# Nanobody recognition of a KTSC domain-containing protein

The target was a KTSC domain-containing protein from Enterobacterales.

Target sequence: MEKYQNRGGNSGIVAFTTTEDSITVKFKDGWHYIYNSIRPGVTDVDHMIAMAKAGSGLHGYINRKIRNNHFHKFR

Starting nanobody, numbered sequentially like the target: DVQLQESGGGSVQAGGSLTLSCTASGLISSFTEIGWYRQAPGKERELIATIFIDGFTYYKDSVQGRFIITRDNTGDNTKSTVTLQMNRLKPEDTAVYYCNTLDIDTGERTWGQGTRVTVSS

In silico complex, binder last:
């Protein structure tokens, strides 16, 4: 996985992996969340990939916009 | 790297059943998603079912209730065999079916060679 830079300093996200149409996010507690074109959909995934690579805004976007609309989670 | 071997395609009458098999070998981890895509002539490849090592499954609406995906791992996780039981087949299920692995940790995909399924009316 690629390290999340956490430029704001207060995100619970530690790492992520992207494909052309998905992102998997790893949190400090060891949970992984998969987001893809099925859930939450391509528009949100594209935004999340951009925020992950920028190292900023991703956790806030999940909390406000995505909530529990993930494809799958595992630890 | 991952190696895929597919089998089980063929021709069947509408209402019939077929079983597809995919054996993934190599470096298989708890981060590996294994699934089935299909591509009908003139259409885009579509995900129809996927399964995770923890037992979570996804089915596309058009196959839900008719197709059953199962996963059987050998004891050391060097191989996973994924089976797609296709029941109550319809002519619109005619396509080339592809096994696919996605390593969630690396983002790496591996595609099978494709297995043709033809459903006659």

All structures here were predicted, and all binding outcomes were computed from them rather than measured.

## F56V+G107R

The F56V+G107R candidate showed a large loss in predicted binding against the reference, the best design so far and initially the starting nanobody. The binder's Phe56, in CDR2, had rested against target Phe71 and His72, while Gly107, in CDR3, had grazed target Thr17, Thr18 and Thr19. The candidate could not be placed reliably. Removing a ring or crowding that strand with arginine might have been responsible, and neither swap was kept.

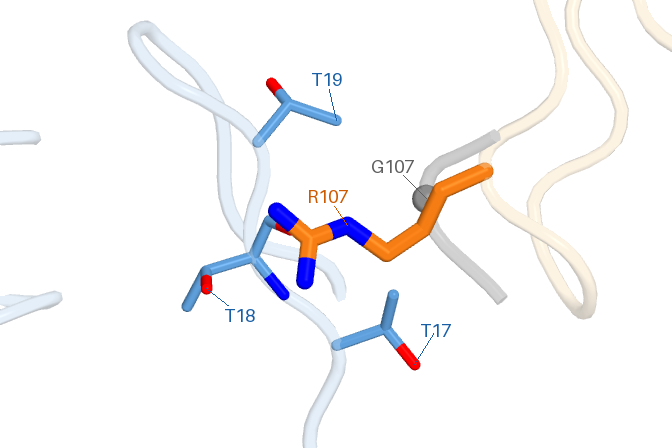
G107R beside target Thr17, Thr18 and Thr19, with the old residue gray, the new one orange and the target residues blue. Here and below, any dashes link polar atoms that lie close in one sampled model; only those that persist from model to model count as bonds in the text.

## F56T+R109H

When F56T+R109H was introduced into the reference, predicted binding declined sharply. The binder's Arg109, in CDR3, had formed a salt bridge with target Asp21, which a shorter, mostly neutral histidine would struggle to maintain. Threonine also removed the ring at position 56. No dependable complex emerged, and the two effects could not be separated.

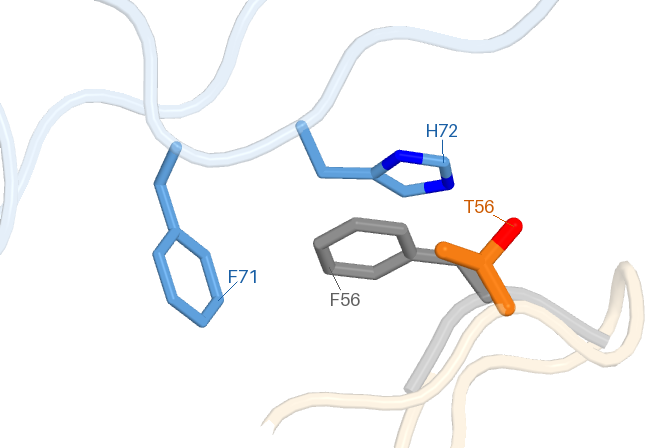
F56T overlaid on the earlier complex, near target Phe71 and His72.

## F31K+F56A+T106S

With F31K+F56A+T106S, modelled binding went down steeply. The binder's Phe31, in CDR1, had lain against target His32 and Phe74, and its Thr106, in CDR3, had brushed target Thr17. Losing the rings at both 31 and 56 plausibly mattered more than trimming a peripheral threonine, but the new arrangement was too uncertain to tell.

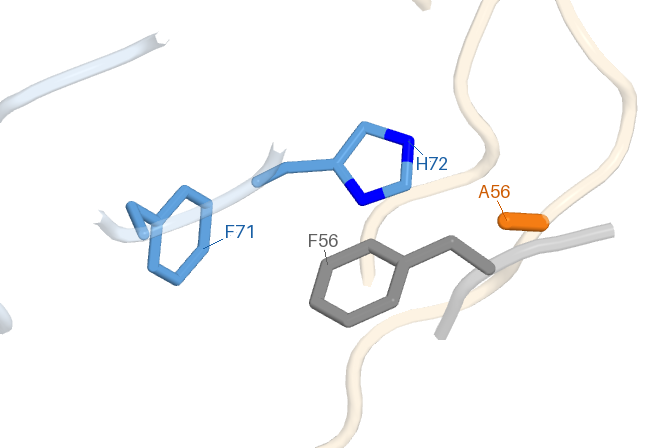
F56A beside target Phe71 and His72.

## F31Q+I104V+D105E

Binding was next computed for F31Q+I104V+D105E, and the result was a gain over the reference. The binder's Gln31 retained contact with target Phe74 but not His32. In CDR3, Val104 still sat against target Ile34 and Phe74, while its backbone hydrogen bond moved from target Thr17 to Thr24, against which isoleucine had packed. Glu105 preserved a backbone hydrogen bond to target Thr17 but lacked aspartate's main-chain link to target Met1.

The smaller valine may have let the loop settle differently, although no swap could be credited alone. All three were carried forward.

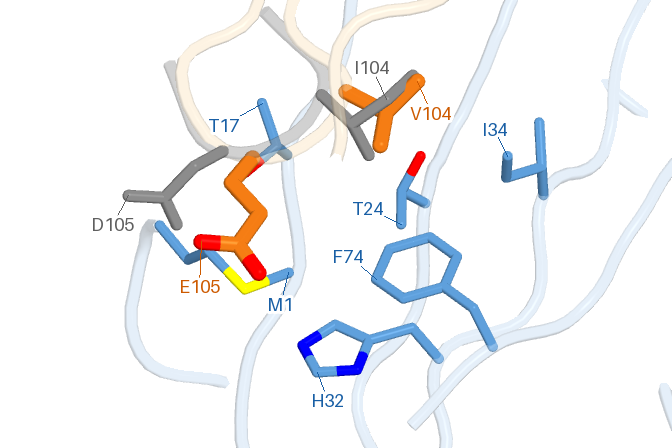
I104V+D105E among target Met1, Thr17, Thr24, His32, Ile34 and Phe74.

## D54N+Y58I+T106Y

Introducing D54N+Y58I+T106Y greatly weakened predicted binding. In the binder's CDR2, Asp54 had hydrogen-bonded to target His72, and Tyr58 had leaned on target Ile38 and Phe71. The swaps removed a charge and a ring there while adding bulk near target Thr17. Any of these could have contributed, and no trustworthy placement was found.

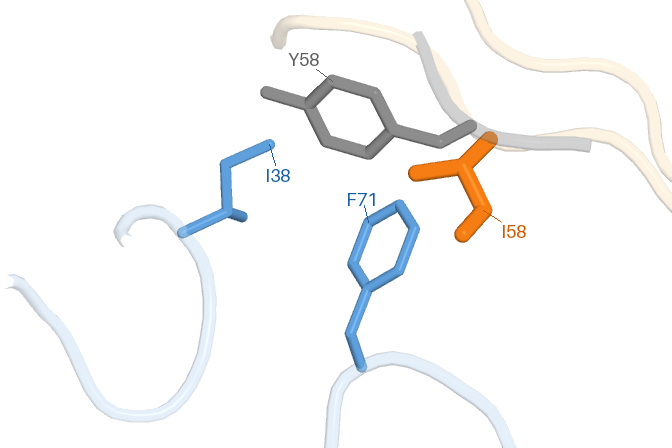
Y58I superimposed on the earlier complex, with target Ile38 and Phe71.

## F56A

With F56A alone, expected binding fell far below that of the reference. Whereas the binder's Phe56 had met both target Phe71 and His72, alanine only skimmed His72. Binder Gln31 also lost contact with target Phe74, and binder Thr50 with target Phe71, although Val104 gained a backbone hydrogen bond to target Thr17. The ring therefore appeared to help seat other parts of the interface.

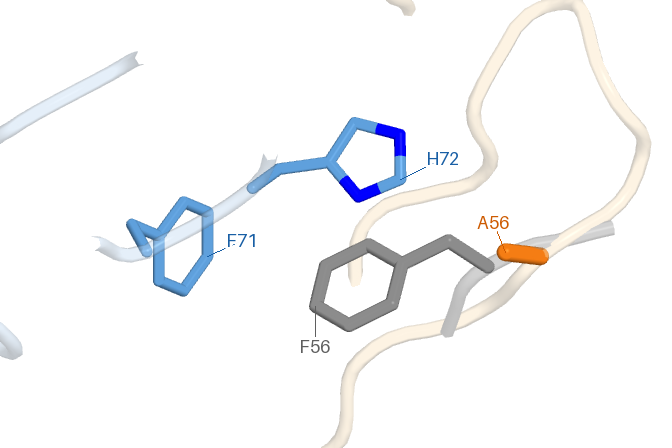
F56A facing target Phe71 and His72.

## F52E+F56G+G107D

The F52E+F56G+G107D candidate returned a large loss in computed binding. The binder's Phe52, in CDR2, had spanned target Ile34, Phe71 and His72. Glutamate would bring a charge to this largely nonpolar patch just as glycine removed the neighboring ring, and aspartate would add bulk beside the target's threonines. These explanations remained inferences, since the complex was poorly defined.

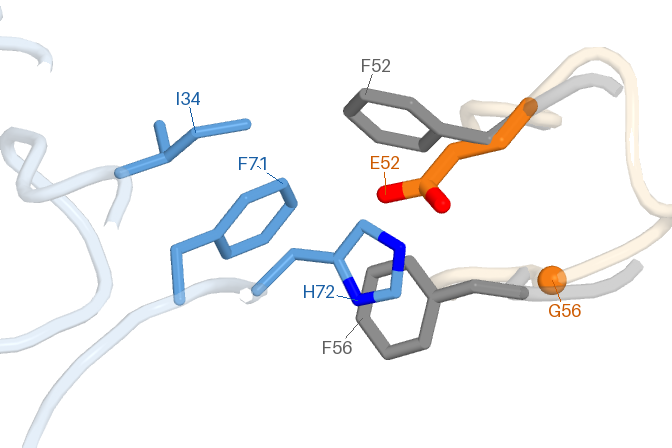
F52E+F56G overlaid on the earlier complex, near target Ile34, Phe71 and His72.

## F56G+V104L+T106S

When F56G+V104L+T106S entered the reference, predicted binding dropped sharply. No reliable arrangement was obtained. Leucine might have fitted target Ile34 and Phe74 less well than the binder's Val104, and serine altered only a glancing contact with target Thr17. Given the F56A result, however, removal of Phe56 could have been enough.

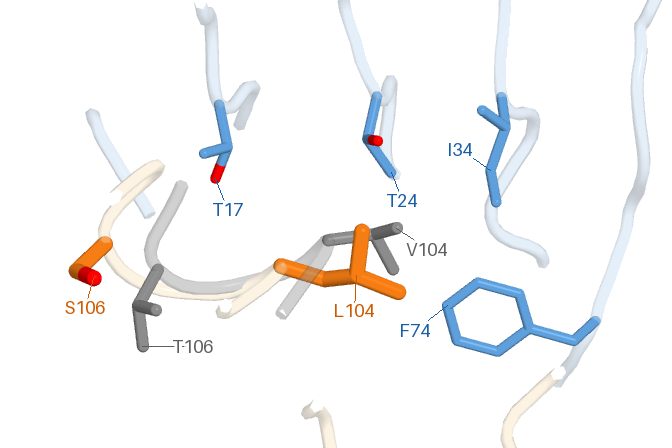
V104L+T106S with target Thr17, Thr24, Ile34 and Phe74.

## F56I

Modelled binding went down markedly with F56I. The binder lacked a credible placement even though isoleucine preserved a sizeable hydrophobic side chain. This suggested that target Phe71 and His72 favored the reach and flat face of a ring, which a branched aliphatic group could not supply.

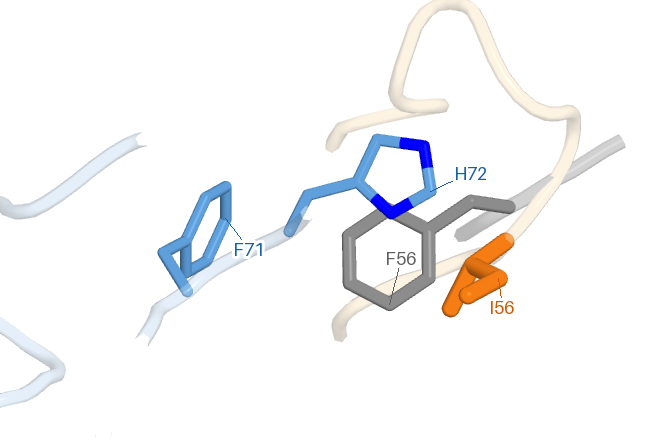
F56I superimposed on the earlier complex, beside target Phe71 and His72.

## T50I+D54A+F56I

For T50I+D54A+F56I, the predicted result was a large loss of binding. These three CDR2 positions had together engaged target Phe71 and His72, but the nanobody now docked differently. Its Ile50 grazed target His47 and Ala50, its Ile56 met target Arg7 and Ala54, and its own Ala54 had no consistent partner. The new contacts apparently made a poor substitute for the old ones.

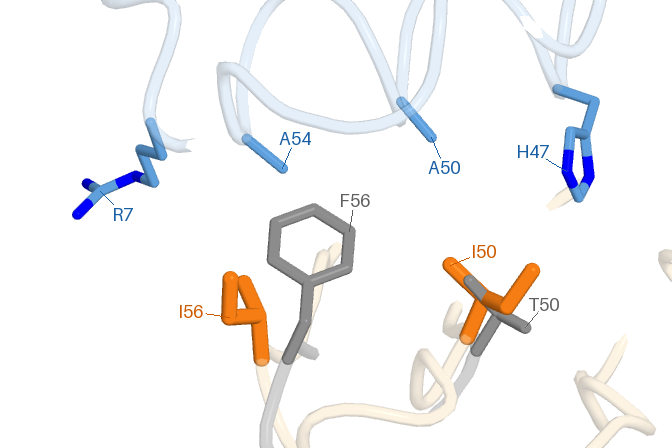
T50I+F56I with target Arg7, His47, Ala50 and Ala54, the old binder overlaid on the new placement.

## E33M+E108D

When E33M+E108D was introduced, predicted binding improved. The binder's Glu33, in CDR1, had scarcely reached target Phe71, whereas methionine nestled against both Phe71 and His72. Binder Phe52 exchanged contacts with target Ile34 and Phe71 for Phe74, and binder Leu102 parted from target Thr19. Position 108, in CDR3, had no lasting contact before or after.

A flexible, nonpolar side chain probably suited the target's rings better than a carboxylate, though E33M was not tested alone. Both swaps joined the reference.

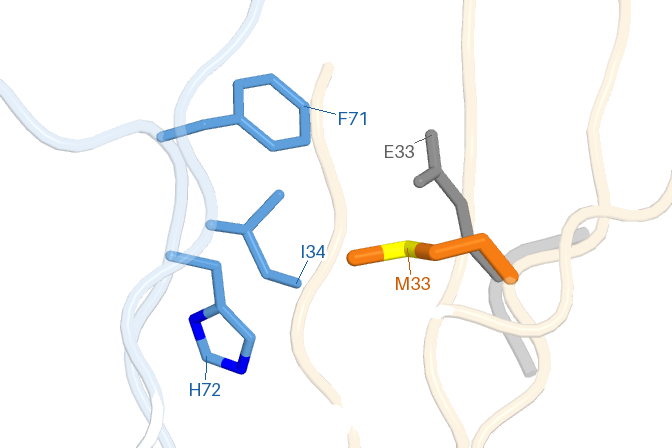
E33M near target Ile34, Phe71 and His72.

## F56N+Y58R+T106N

With F56N+Y58R+T106N, computed binding fell steeply. The binder's Asn56 touched target His72 but not Phe71. Arg58 contacted target Phe71 and hydrogen-bonded to its backbone, but also lay against target Arg39, a potentially repulsive pairing. Asn106 remained marginal at target Thr17.

Elsewhere, binder Met33 lost target His72, while binder Tyr37 gained a hydrogen bond to target Asp21, and Phe52 and Leu102 recovered target Ile34 and Thr19, respectively. These additions evidently did not compensate.

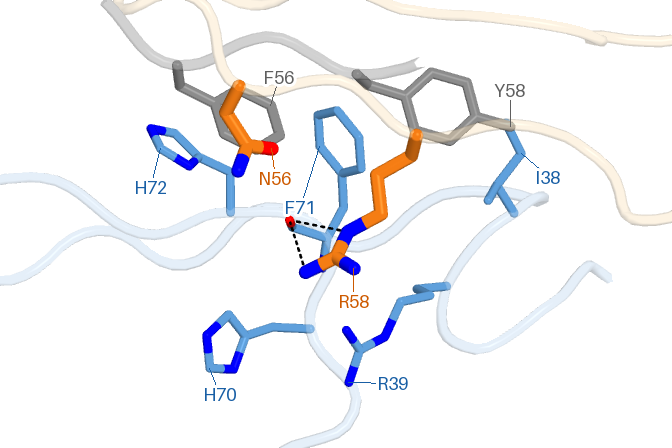
F56N+Y58R among target Ile38, Arg39, His70, Phe71 and His72.

## Q31E+F52H

Examination of Q31E+F52H gave a large loss in predicted binding. Both binder positions kept their partners, Glu31 meeting target Phe74 and His52 meeting target His72 and Phe74. However, binder Met33 separated from target Phe71 and His72, and Val104 lost its backbone hydrogen bond to target Thr24. Greater polarity at either swapped position may have disturbed the surrounding fit.

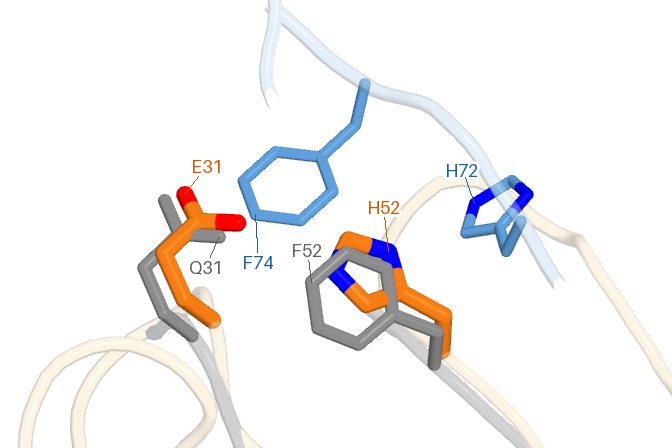
Q31E+F52H beside target His72 and Phe74.

## F56R+Y58W+G107P

Adding F56R+Y58W+G107P to the reference severely reduced expected binding. Arginine replaced the binder ring facing target Phe71 and His72, tryptophan enlarged the one facing target Ile38 and Phe71, and proline restricted the CDR3 backbone. Without a well-defined complex, the effects of charge, bulk and stiffness could not be distinguished.

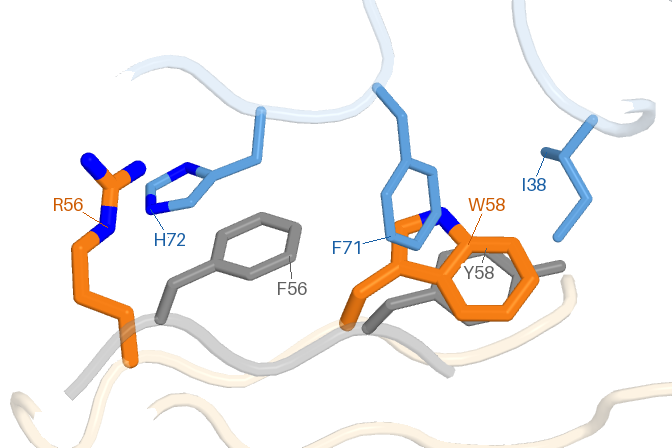
F56R+Y58W overlaid on the earlier complex, with target Ile38, Phe71 and His72.

## S30G

With S30G, predicted binding went up. Neither serine nor glycine at this CDR1 position consistently touched the target, so the contacts did not explain the gain. Glycine's backbone freedom may have eased the loop bearing Gln31 and Met33. The candidate became the reference.

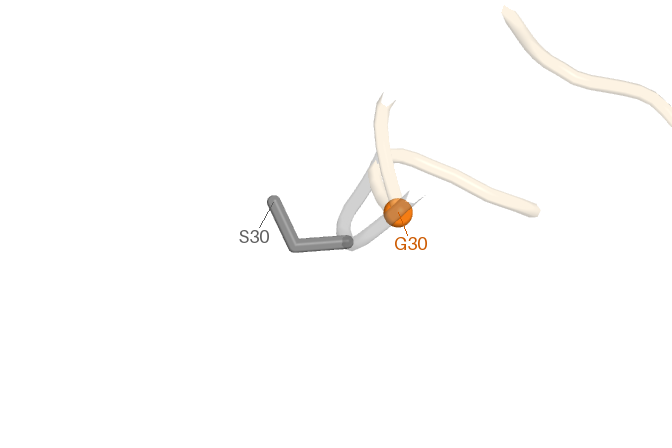
S30G, with no target residue close enough to be drawn.

## F56G

The F56G candidate produced a large loss in modelled binding. Glycine gave up the ring's contacts with target Phe71 and His72. Binder Met33, Phe52 and Asp54 also lost packing against target Phe71, Phe74 and His72, respectively. Although Phe52 picked up target Phe71 and binder Glu105 formed a main-chain hydrogen bond with target Met1, the pattern again suggested that Phe56 supported its neighbors.

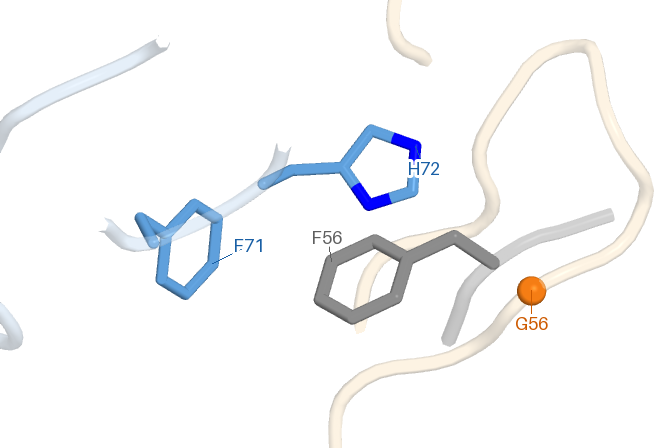
F56G opposite target Phe71 and His72.

## F56I+G107F

When F56I+G107F was introduced, predicted binding declined greatly, and no convincing complex was obtained. F56I had already been damaging alone. A new ring at binder position 107, where glycine had skirted target Thr17 to Thr19 in the starting complex, offered no rescue, and its own effect remained unknown.

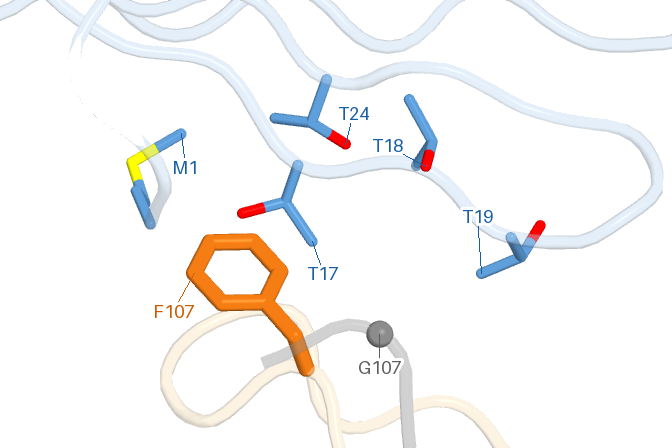
G107F near target Met1, Thr17, Thr18, Thr19 and Thr24.

## The design with S30G+F31Q+E33M+I104V+D105E+E108D

The best design overall combined these six swaps. Its interface was modelled with confidence, and its predicted binding was far better than that of the starting nanobody.

Final sequence: DVQLQESGGGSVQAGGSLTLSCTASGLISGQTMIGWYRQAPGKERELIATIFIDGFTYYKDSVQGRFIITRDNTGDNTKSTVTLQMNRLKPEDTAVYYCNTLDVETGDRTWGQGTRVTVSS

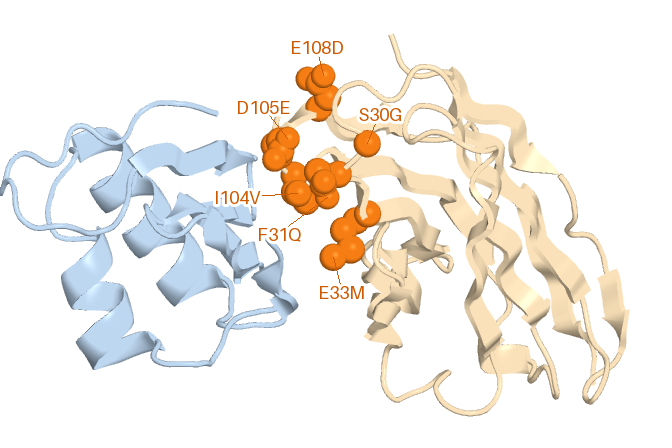
The final complex, with the target pale blue, the binder pale orange and the side chains that differ from the start as orange spheres.

## What the predictions favored

The predictions favored aromatic and nonpolar side chains around target Phe71 and His72. The clearest preference was for binder Phe56: alanine, isoleucine and glycine each caused a large predicted loss alone, although other aromatics were never tried. In the final model it was accompanied by Phe52, against target Ile34, His72 and Phe74, and Tyr58, against target Ile38 and Phe71. Flexible Met33 and small Thr50 also met target Phe71, framework Leu47 touched target Ile38, and Asp54 hydrogen-bonded to target His72.

In CDR3, the favored design placed a compact, hydrophobic Val104 against target Ile34 and Phe74. The backbones of Val104 and Glu105 bonded to target Thr24 and Thr17, respectively, and positively charged Arg109 paired with target Asp21. In CDR1, glycine was preferred to serine at position 30, and neutral Gln31 was accommodated beside target Phe74.

Above all, the predictions argued against removing the ring at binder position 56. More tentatively, because these swaps came only in combinations, they disfavored polar replacements for Phe52, a positive charge near target Arg39, and larger or more rigid residues in place of Gly107.